# Tuning a minibinder against the abasic site processing protein from Clostridium

The target sequence: MCGRFFLDVNNREILNYYNIKDEKEGGEEKFPSHKAIVVKEDETTYMKWGFPLNNKLVINARGETVFEKRLFKKAIKSQRCLIPACHFYEWKDKMKYKIKVGNEEFFSMAGIYNKVIDKNGEEHYAFVILTAGANREMSEIHHRMPVILDKKEEKIYLDSHTPEEIIESMLNPLEDDKLLIIEDKGIEQLSLF

The starting design, a 63-residue minibinder: QIEYVSDDELTDEEEAVLRAIFLNFDDDDDDLGAAGRARRRRAARRALRAFYRRSRRRRFLLQ

Backbone model:
Amino acid sequence: MCGRFFLDVNNREILNYYNIKDEKEGGEEKFPSHKAIVVKEDETTYMKWGFPLNNKLVINARGETVFEKRLFKKAIKSQRCLIPACHFYEWKDKMKYKIKVGNEEFFSMAGIYNKVIDKNGEEHYAFVILTAGANREMSEIHHRMPVILDKKEEKIYLDSHTPEEIIESMLNPLEDDKLLIIEDKGIEQLSLF
Amino acid sequence: QIEYVSDDELTDEEEAVLRAIFLNFDDDDDDLGAAGRARRRRAARRALRAFYRRSRRRRFLLQ
Repeated sequence: MCGRFFLDVNNREILNYYNIKDEKEGGEEKFPSHKAIVVKEDETTYMKWGFPLNNKLVINARGETVFEKRLFKKAIKSQRCLIPACHFYEWKDKMKYKIKVGNEEFFSMAGIYNKVIDKNGEEHYAFVILTAGANREMSEIHHRMPVILDKKEEKIYLDSHTPEEIIESMLNPLEDDKLLIIEDKGIEQLSLF
Repeated sequence: QIEYVSDDELTDEEEAVLRAIFLNFDDDDDDLGAAGRARRRRAARRALRAFYRRSRRRRFLLQ
């Protein structure tokens, strides 16, 4: 599951593209339960990552069933969002992998959000990342991947008037051979140059 | 310790609790007035607290 991503909040192109003001807290690596930048149809804002349950935090929702589950039927209809990232992380056999979309500096993951009450009775907005089955190269690491939208799809996905069948047709894995997967081994990887 | 999960890993009880704590869960919630929203928030808080009590007791008995 997608449980960690990175956004370079000092990159002026990214800030301008998403209309992001300078981020003051949380760092560039994003973790579940922390605030992250979220793009809605009419604004860019911050929301907490994950829907809270006692000892669990729901951080992903399956794109294949999001329209059929009563739990998400309203959110996928009217509470869609983009989650900007430069790359996301996955782990296999204790190896950390950084996953990018080719040579793109950044991309948008598809999400949905809700207003929730947490364990302390406080209200806040929270989001989850939609997932799909992994494409060929991602399947070597994990069987799931985030739904990544093409840049021309972003406005269509956010538009509250877009028909549901069009939205559903976007909830697919990125095409095979579009991901760049980099093993993040630190010292050993550096010594290869 | 918090477990990160996808929606397909939830029990029916856990899904029901989530539905209760989503303050804008369905279209009828969009039409609520101030009194209705206050009732919805109270119901959500009650559902969450009840779930926490059941979950805490279960973990204690299993330890």

All structures here are modelled, and the effects on binding are estimates that no experiment has tested.

## 1. Phe25Asn

What verdict does Phe25Asn earn for binding the target? Neutral: predicted binding is flat.

Phe25 sits in a binder loop and rests against the target's Arg70 and Leu71. The smaller, polar asparagine only grazes these residues and nearby Lys74. Losing the ring costs so little that it probably supplies little of the grip. The starting design remains the current lead.

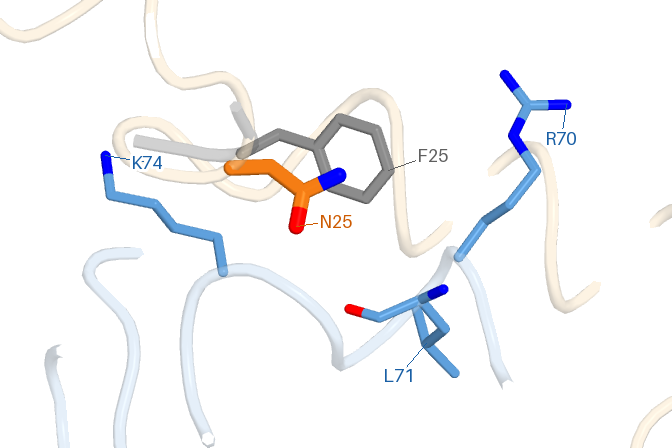
Phe25Asn near the target's Arg70, Leu71 and Lys74, with the old side chain in gray, the new one in orange and target residues in blue. Dashes in these pictures mark polar contacts in a single prediction; the text counts only contacts that most of the models share.

## 2. Glu14Arg

Does the Glu14Arg mutant bind more weakly than the current lead, or more strongly? Much more weakly, the prediction says.

Glu14, in the binder's first helix, lies against the target's Leu53 and forms a salt bridge with its Lys56. With arginine there, the model finds no reliable placement, so the new contacts are unknown. A likely cause is the charge reversal, which trades attraction to Lys56 for repulsion. Glu14 stays.

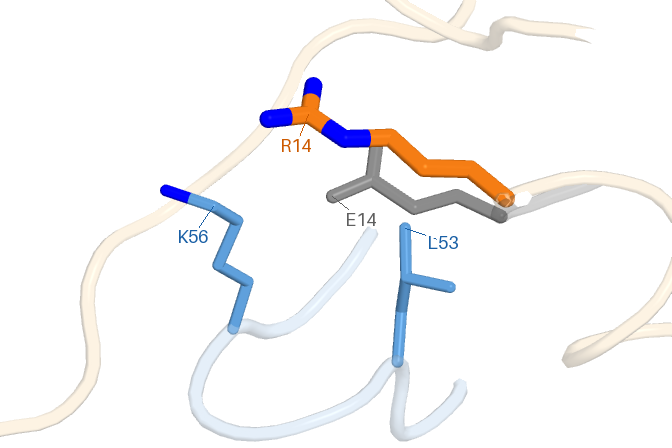
Glu14Arg with the target's Leu53 and Lys56.

## 3. Phe22Leu

Where does Phe22Leu belong: stronger binder, weaker binder or no change? It is a predicted stronger binder.

Phe22, in the loop after the first helix, nestles among the target's Phe51, Leu71, Asn114 and Val116. Leucine keeps the contacts with Phe51 and Asn114. Elsewhere, the binder's Arg45 reaches the target's Gly121 and binder Ser55 hydrogen-bonds to target Asn54, while binder Asn24 loses a backbone hydrogen bond to target Lys74.

Leucine is still hydrophobic, and its smaller size may let the rest of the binder settle more comfortably. This mutant becomes the current lead.

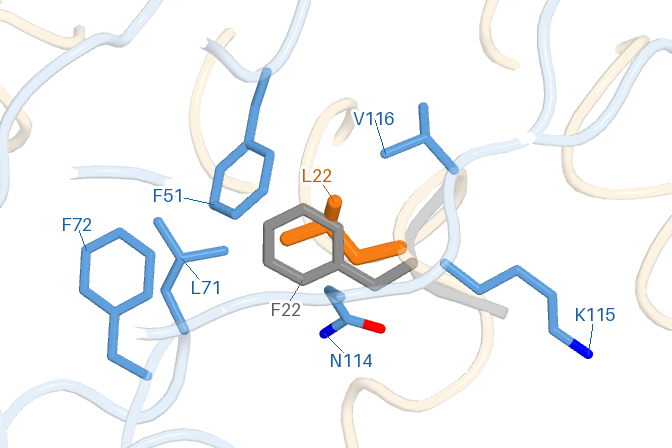
Phe22Leu among the target's Phe51, Leu71, Phe72, Asn114, Lys115 and Val116.

## 4. Asp7Ala

True or false: the Asp7Ala mutant and the current lead bind about equally? True, according to the prediction.

Asp7 follows the binder's strand. It forms a salt bridge with the target's Lys69 and hydrogen-bonds to that lysine and to the backbone of Arg62. Alanine gives these up but keeps the backbone pairing with target Asn60 and the contacts with Ala61 and Phe72.

The neighbours may compensate. Binder Ser6 now hydrogen-bonds to target Asn60, and binder Asp8 trades its salt bridge with target Arg62 for hydrogen bonds to that residue's backbone and to Thr65. The lead keeps Asp7.

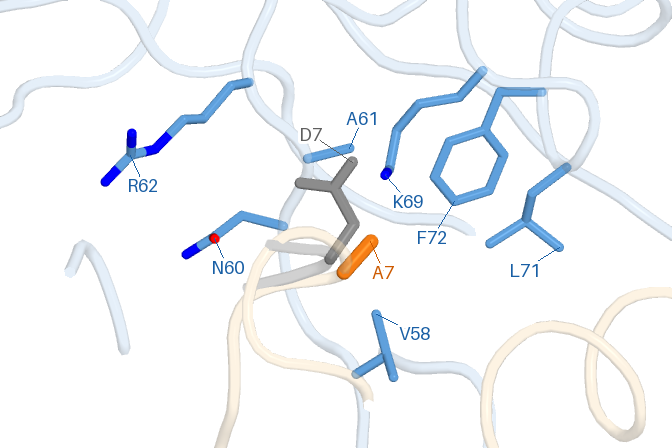
Asp7Ala with the target's Val58, Asn60, Ala61, Arg62, Lys69, Leu71 and Phe72.

## 5. Val17Phe

Does binding rise after Val17Phe? No, it is predicted to fall.

Val17, in the first helix, touches the target's Leu53, and so does phenylalanine. But the binder's own Phe51 loses contact with that leucine, and binder Ser55 loses its hydrogen bond to target Asn54. Binder Arg45 also shifts, from leaning on target Gly121 to hydrogen-bonding with its backbone. The bulky ring plausibly crowds the second helix away from Leu53 without finding a new partner itself. Val17 stays.

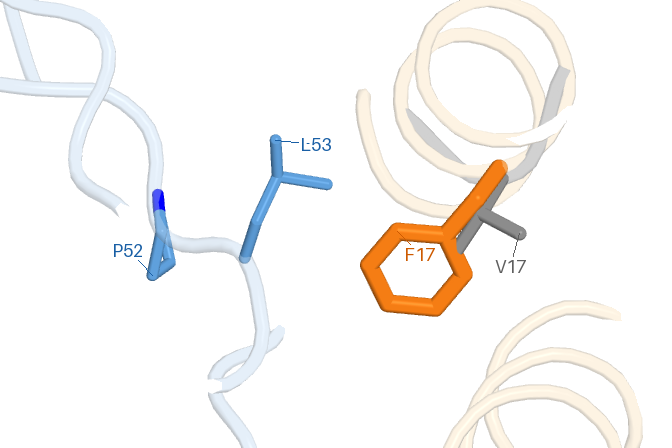
Val17Phe beside the target's Pro52 and Leu53.

## 6. Ile21Tyr

Should we expect Ile21Tyr to leave binding intact, or change it? Expect a change for the worse.

Ile21, at the end of the first helix, makes a backbone-to-backbone hydrogen bond with the target's Ile117. Tyrosine loses this bond and only skims the area. In the binder's second helix, Arg41, Arg45 and Leu48 lose touch with the target's Ile117, Gly121 and Asp118, respectively. The ring seems too large to let the two proteins close up here, and the swap is dropped.

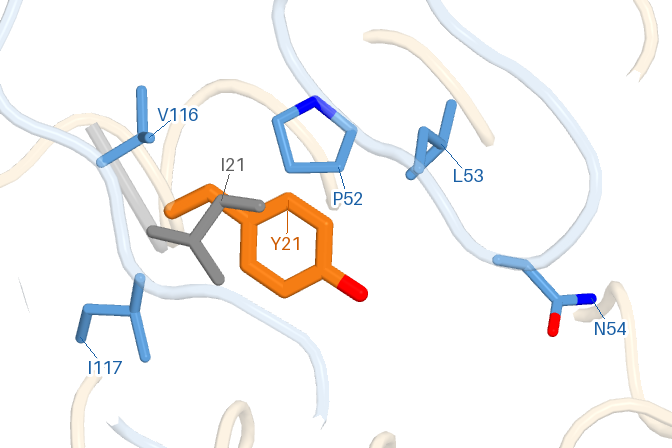
Ile21Tyr with the target's Pro52, Leu53, Asn54, Val116 and Ile117.

## 7. Ser6Ala

What is the verdict on Ser6Ala? Neutral, with computed binding about the same.

Ser6, at the end of the binder's strand, has only glancing contact with the target around Asn60, Ala61 and Arg62. Alanine settles against Asn60. The serine hydroxyl has no steady partner in the current lead, which may be why removing it matters so little. The lead is unchanged.

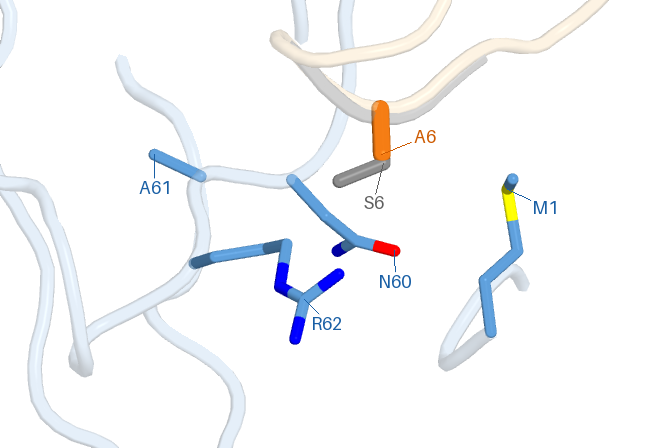
Ser6Ala near the target's Met1, Asn60, Ala61 and Arg62.

## 8. Ile21Arg

Is the Ile21Arg mutant a weaker or a stronger binder than the current lead? It is predicted to be far weaker.

Arginine keeps isoleucine's backbone bond to the target's Ile117 and adds a hydrogen bond to the backbone of Pro52. Binder Leu18 also gains contact with target Val58. Yet the binder's Arg41, Arg45 and Leu48 lose the same contacts as they do with tyrosine. A long, charged side chain probably fits this largely hydrophobic spot too poorly for an extra hydrogen bond to help. Ile21 stays.

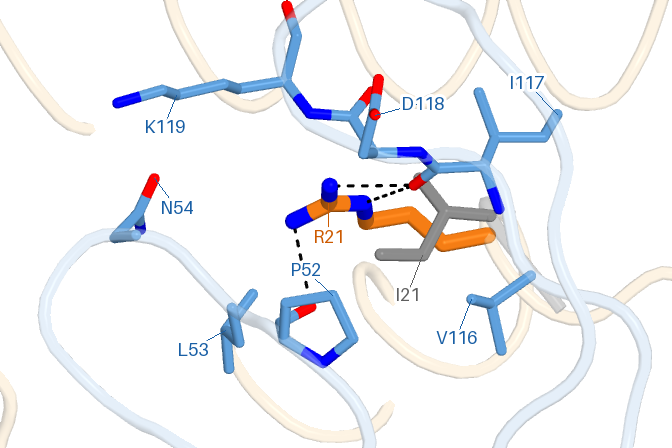
Ile21Arg with the target's Pro52, Leu53, Asn54, Val116, Ile117, Asp118 and Lys119.

## 9. Asp27Gly

Which bin fits Asp27Gly: stronger, weaker or no change? Stronger, by prediction.

Position 27 lies in a run of aspartates in the binder's loop, and both aspartate and glycine merely brush the target's Lys74. The changes come elsewhere. Binder Asn24 gains a hydrogen bond to target Gln79 and binder Asp30 a salt bridge with target Lys115, while binder Ser55 lets go of target Asn54.

Glycine allows more backbone angles and removes a charge from a crowded acidic stretch. Either effect could help the loop position its other side chains. This mutant, carrying Phe22Leu + Asp27Gly, becomes the current lead.

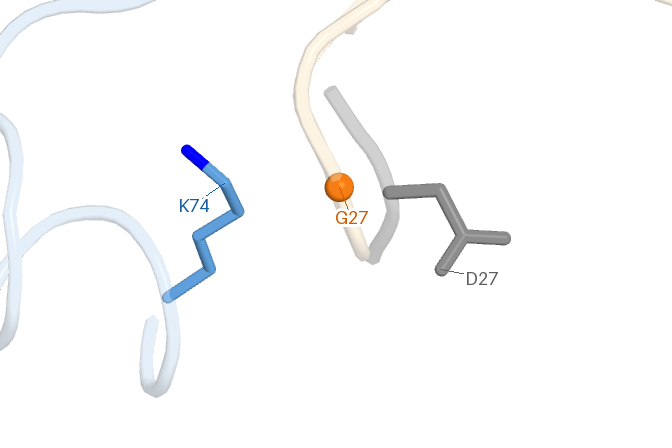
Asp27Gly near the target's Lys74.

## 10. Ser6Ala

Ser6Ala leaves the new lead binding about as well as before: true or false? True, as modelled.

Again serine hardly engages the target, and alanine rests against its Asn60. The change at binder position 27 has not visibly altered this part of the interface, where either small side chain seems adequate. Ser6 stays.

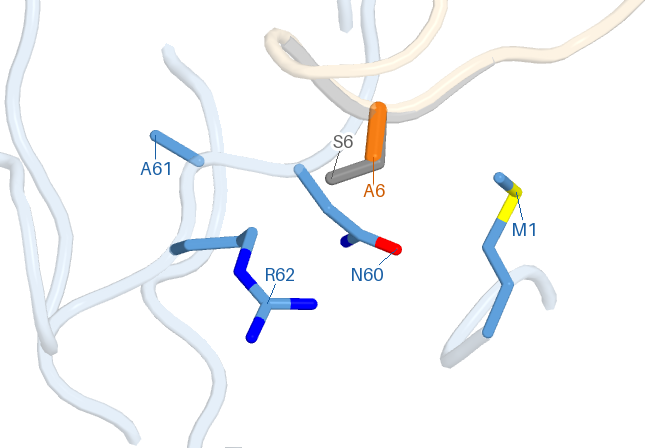
Ser6Ala with the target's Met1, Asn60, Ala61 and Arg62.

## 11. Phe25Asn

With glycine now nearby in the loop, does Phe25Asn raise binding? No, predicted binding stays flat.

Phenylalanine lies against the target's Arg70 and Leu71. This time asparagine keeps the Leu71 contact and hydrogen-bonds to the backbone of Arg70, while binder Asp28 loses its salt bridge with target Lys74. The position appears to accept either an aromatic or a small polar side chain. The lead keeps Phe25.

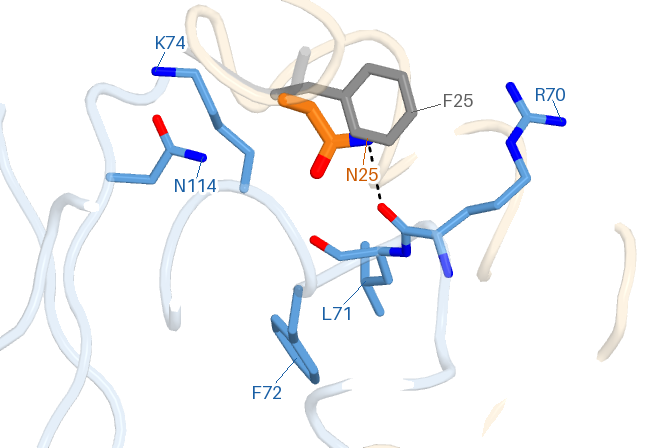
Phe25Asn with the target's Arg70, Leu71, Phe72, Lys74 and Asn114.

## 12. Ile21Val

Will Ile21Val leave binding intact, or change it? It is expected to change it greatly, for the worse.

Valine is just one carbon shorter than isoleucine, and both touch the target's Ile117 and pair with its backbone. Nearby, binder Leu18 moves from the target's Leu53 to its Phe51, and binder Leu22 picks up target Val116.

These modest shifts don't explain so large a drop. Taken with tyrosine and arginine, the result suggests that the site needs a close match in size and shape. Ile21 stays.

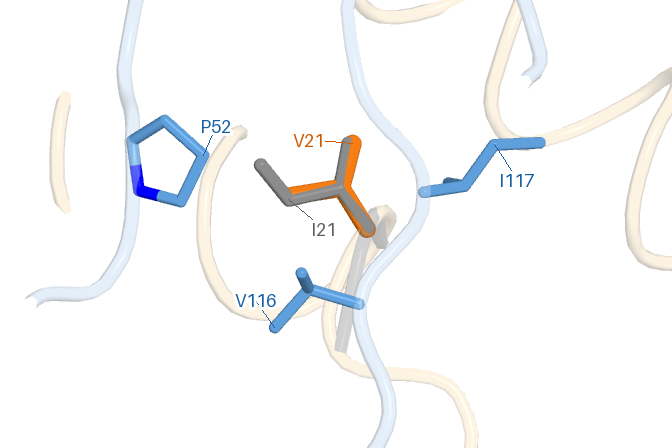
Ile21Val beside the target's Pro52, Val116 and Ile117.

## 13. Arg45Leu

How should we judge Arg45Leu? Unfavourably: predicted binding goes down.

Arg45, in the second helix, has no consistent target contact in the current lead. Leucine reaches the target's Ile117 and Gly121, while binder Leu18 again moves from target Leu53 to target Phe51.

The contacts offer no clear explanation. Arginine forms a salt bridge with the target's Glu123 in the starting design, so its charge may still help at a distance. The swap is dropped.

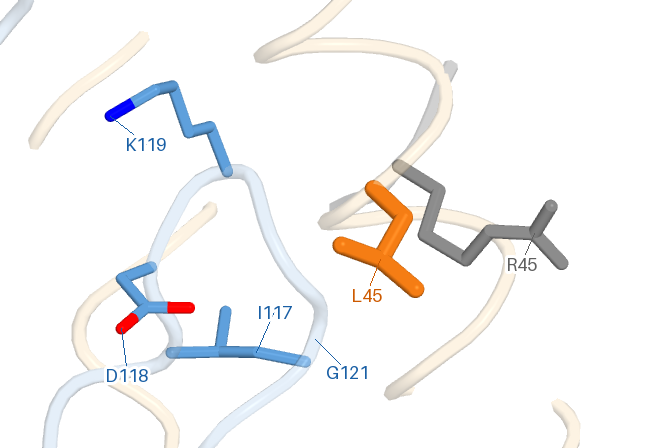
Arg45Leu with the target's Ile117, Asp118, Lys119 and Gly121.

## 14. Tyr52Asp

Does the Tyr52Asp mutant bind more weakly or more strongly than the current lead? Probably neither; the predictions are roughly equal.

Tyr52, in the second helix, leans on the target's Asn54 and Lys119. Aspartate scarcely reaches Asn54 and makes no salt bridge with the lysine. In the binder's loop, Asp29 gains contact with target Lys115 and Asn24 loses its hydrogen bond to target Gln79. The ring's contacts with these polar residues are probably peripheral. The lead keeps Tyr52.

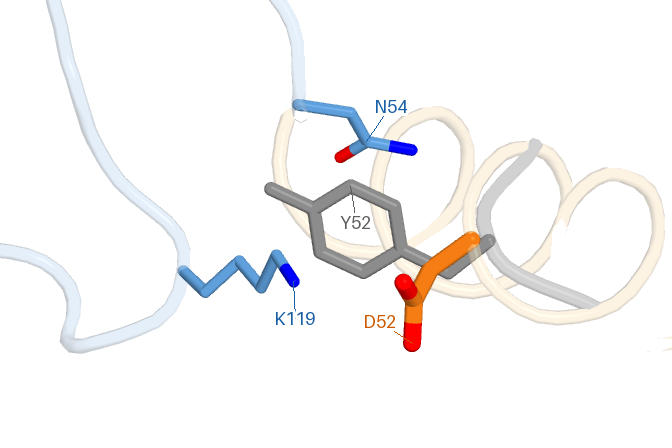
Tyr52Asp near the target's Asn54 and Lys119.

## 15. Gly27Glu

Is Gly27Glu a stronger binder, a weaker binder or no change? The model sorts it as weaker.

Where glycine only grazes the target's Lys74, glutamate forms a salt bridge with its Lys77. Binder Asp30 replaces Asp28 as the partner of target Lys74, binder Leu22 touches target Val116, and binder Tyr52 hydrogen-bonds to the backbone of target Asn54. However, binder Glu15 loses its salt bridge with target Lys69, and binder Asn24 its hydrogen bond to target Gln79.

Both acidic residues tried here fare worse than glycine, which suggests that flexibility or reduced charge is worth more than a direct salt bridge. Gly27 stays.

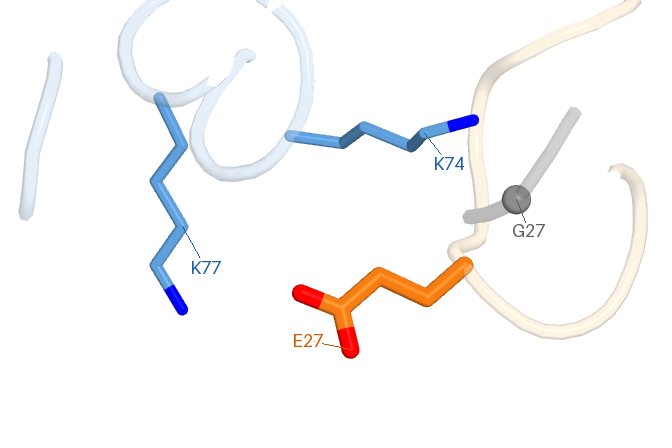
Gly27Glu with the target's Lys74 and Lys77.

## The final design

The best design is Phe22Leu + Asp27Gly. It is predicted to bind far better than the start, and its interface is modelled with confidence.

Its sequence: QIEYVSDDELTDEEEAVLRAILLNFDGDDDDLGAAGRARRRRAARRALRAFYRRSRRRRFLLQ

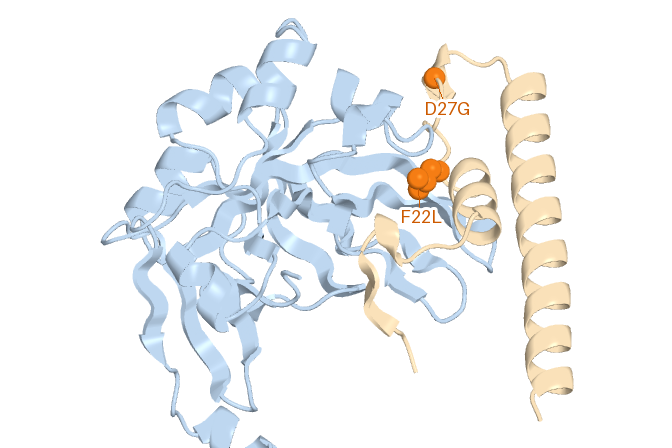
The final complex, with the target in pale blue, the binder in pale orange and the side chains that differ from the start as orange spheres.

## What this target wants from a binder

The modelled interface rests on backbone pairing and a fitted hydrophobic patch. The binder's Glu3, Val5 and Asp7 pair with the target's backbone between Asn55 and Asn60, while binder Ile21 and Leu23 pair with target Ile117 and Lys115. Binder Val17, Leu18 and Leu22 cover the patch formed by target Phe51, Leu53 and Leu71. No swap tests the strand pairing itself, or binder positions 18 and 23.

On the binder, the predictions favor medium-sized aliphatic side chains: valine over phenylalanine at 17, leucine over phenylalanine at 22, and isoleucine over everything else tried at 21. They also favor glutamate at 14, facing the target's Lys56, and arginine over leucine at 45. Glycine is preferred at 27, with neighbouring aspartates meeting the target's Lys74 and Lys115. Binder positions 6, 7, 25 and 52 tolerate the swaps tried.

The predictions argue against aromatic bulk at 17, 21 or 22, shortening Ile21, placing arginine at 14 or 21, and putting an acid at 27. They also warn against judging a swap by its own contacts alone, since a new hydrogen bond or salt bridge can come with losses elsewhere in the interface.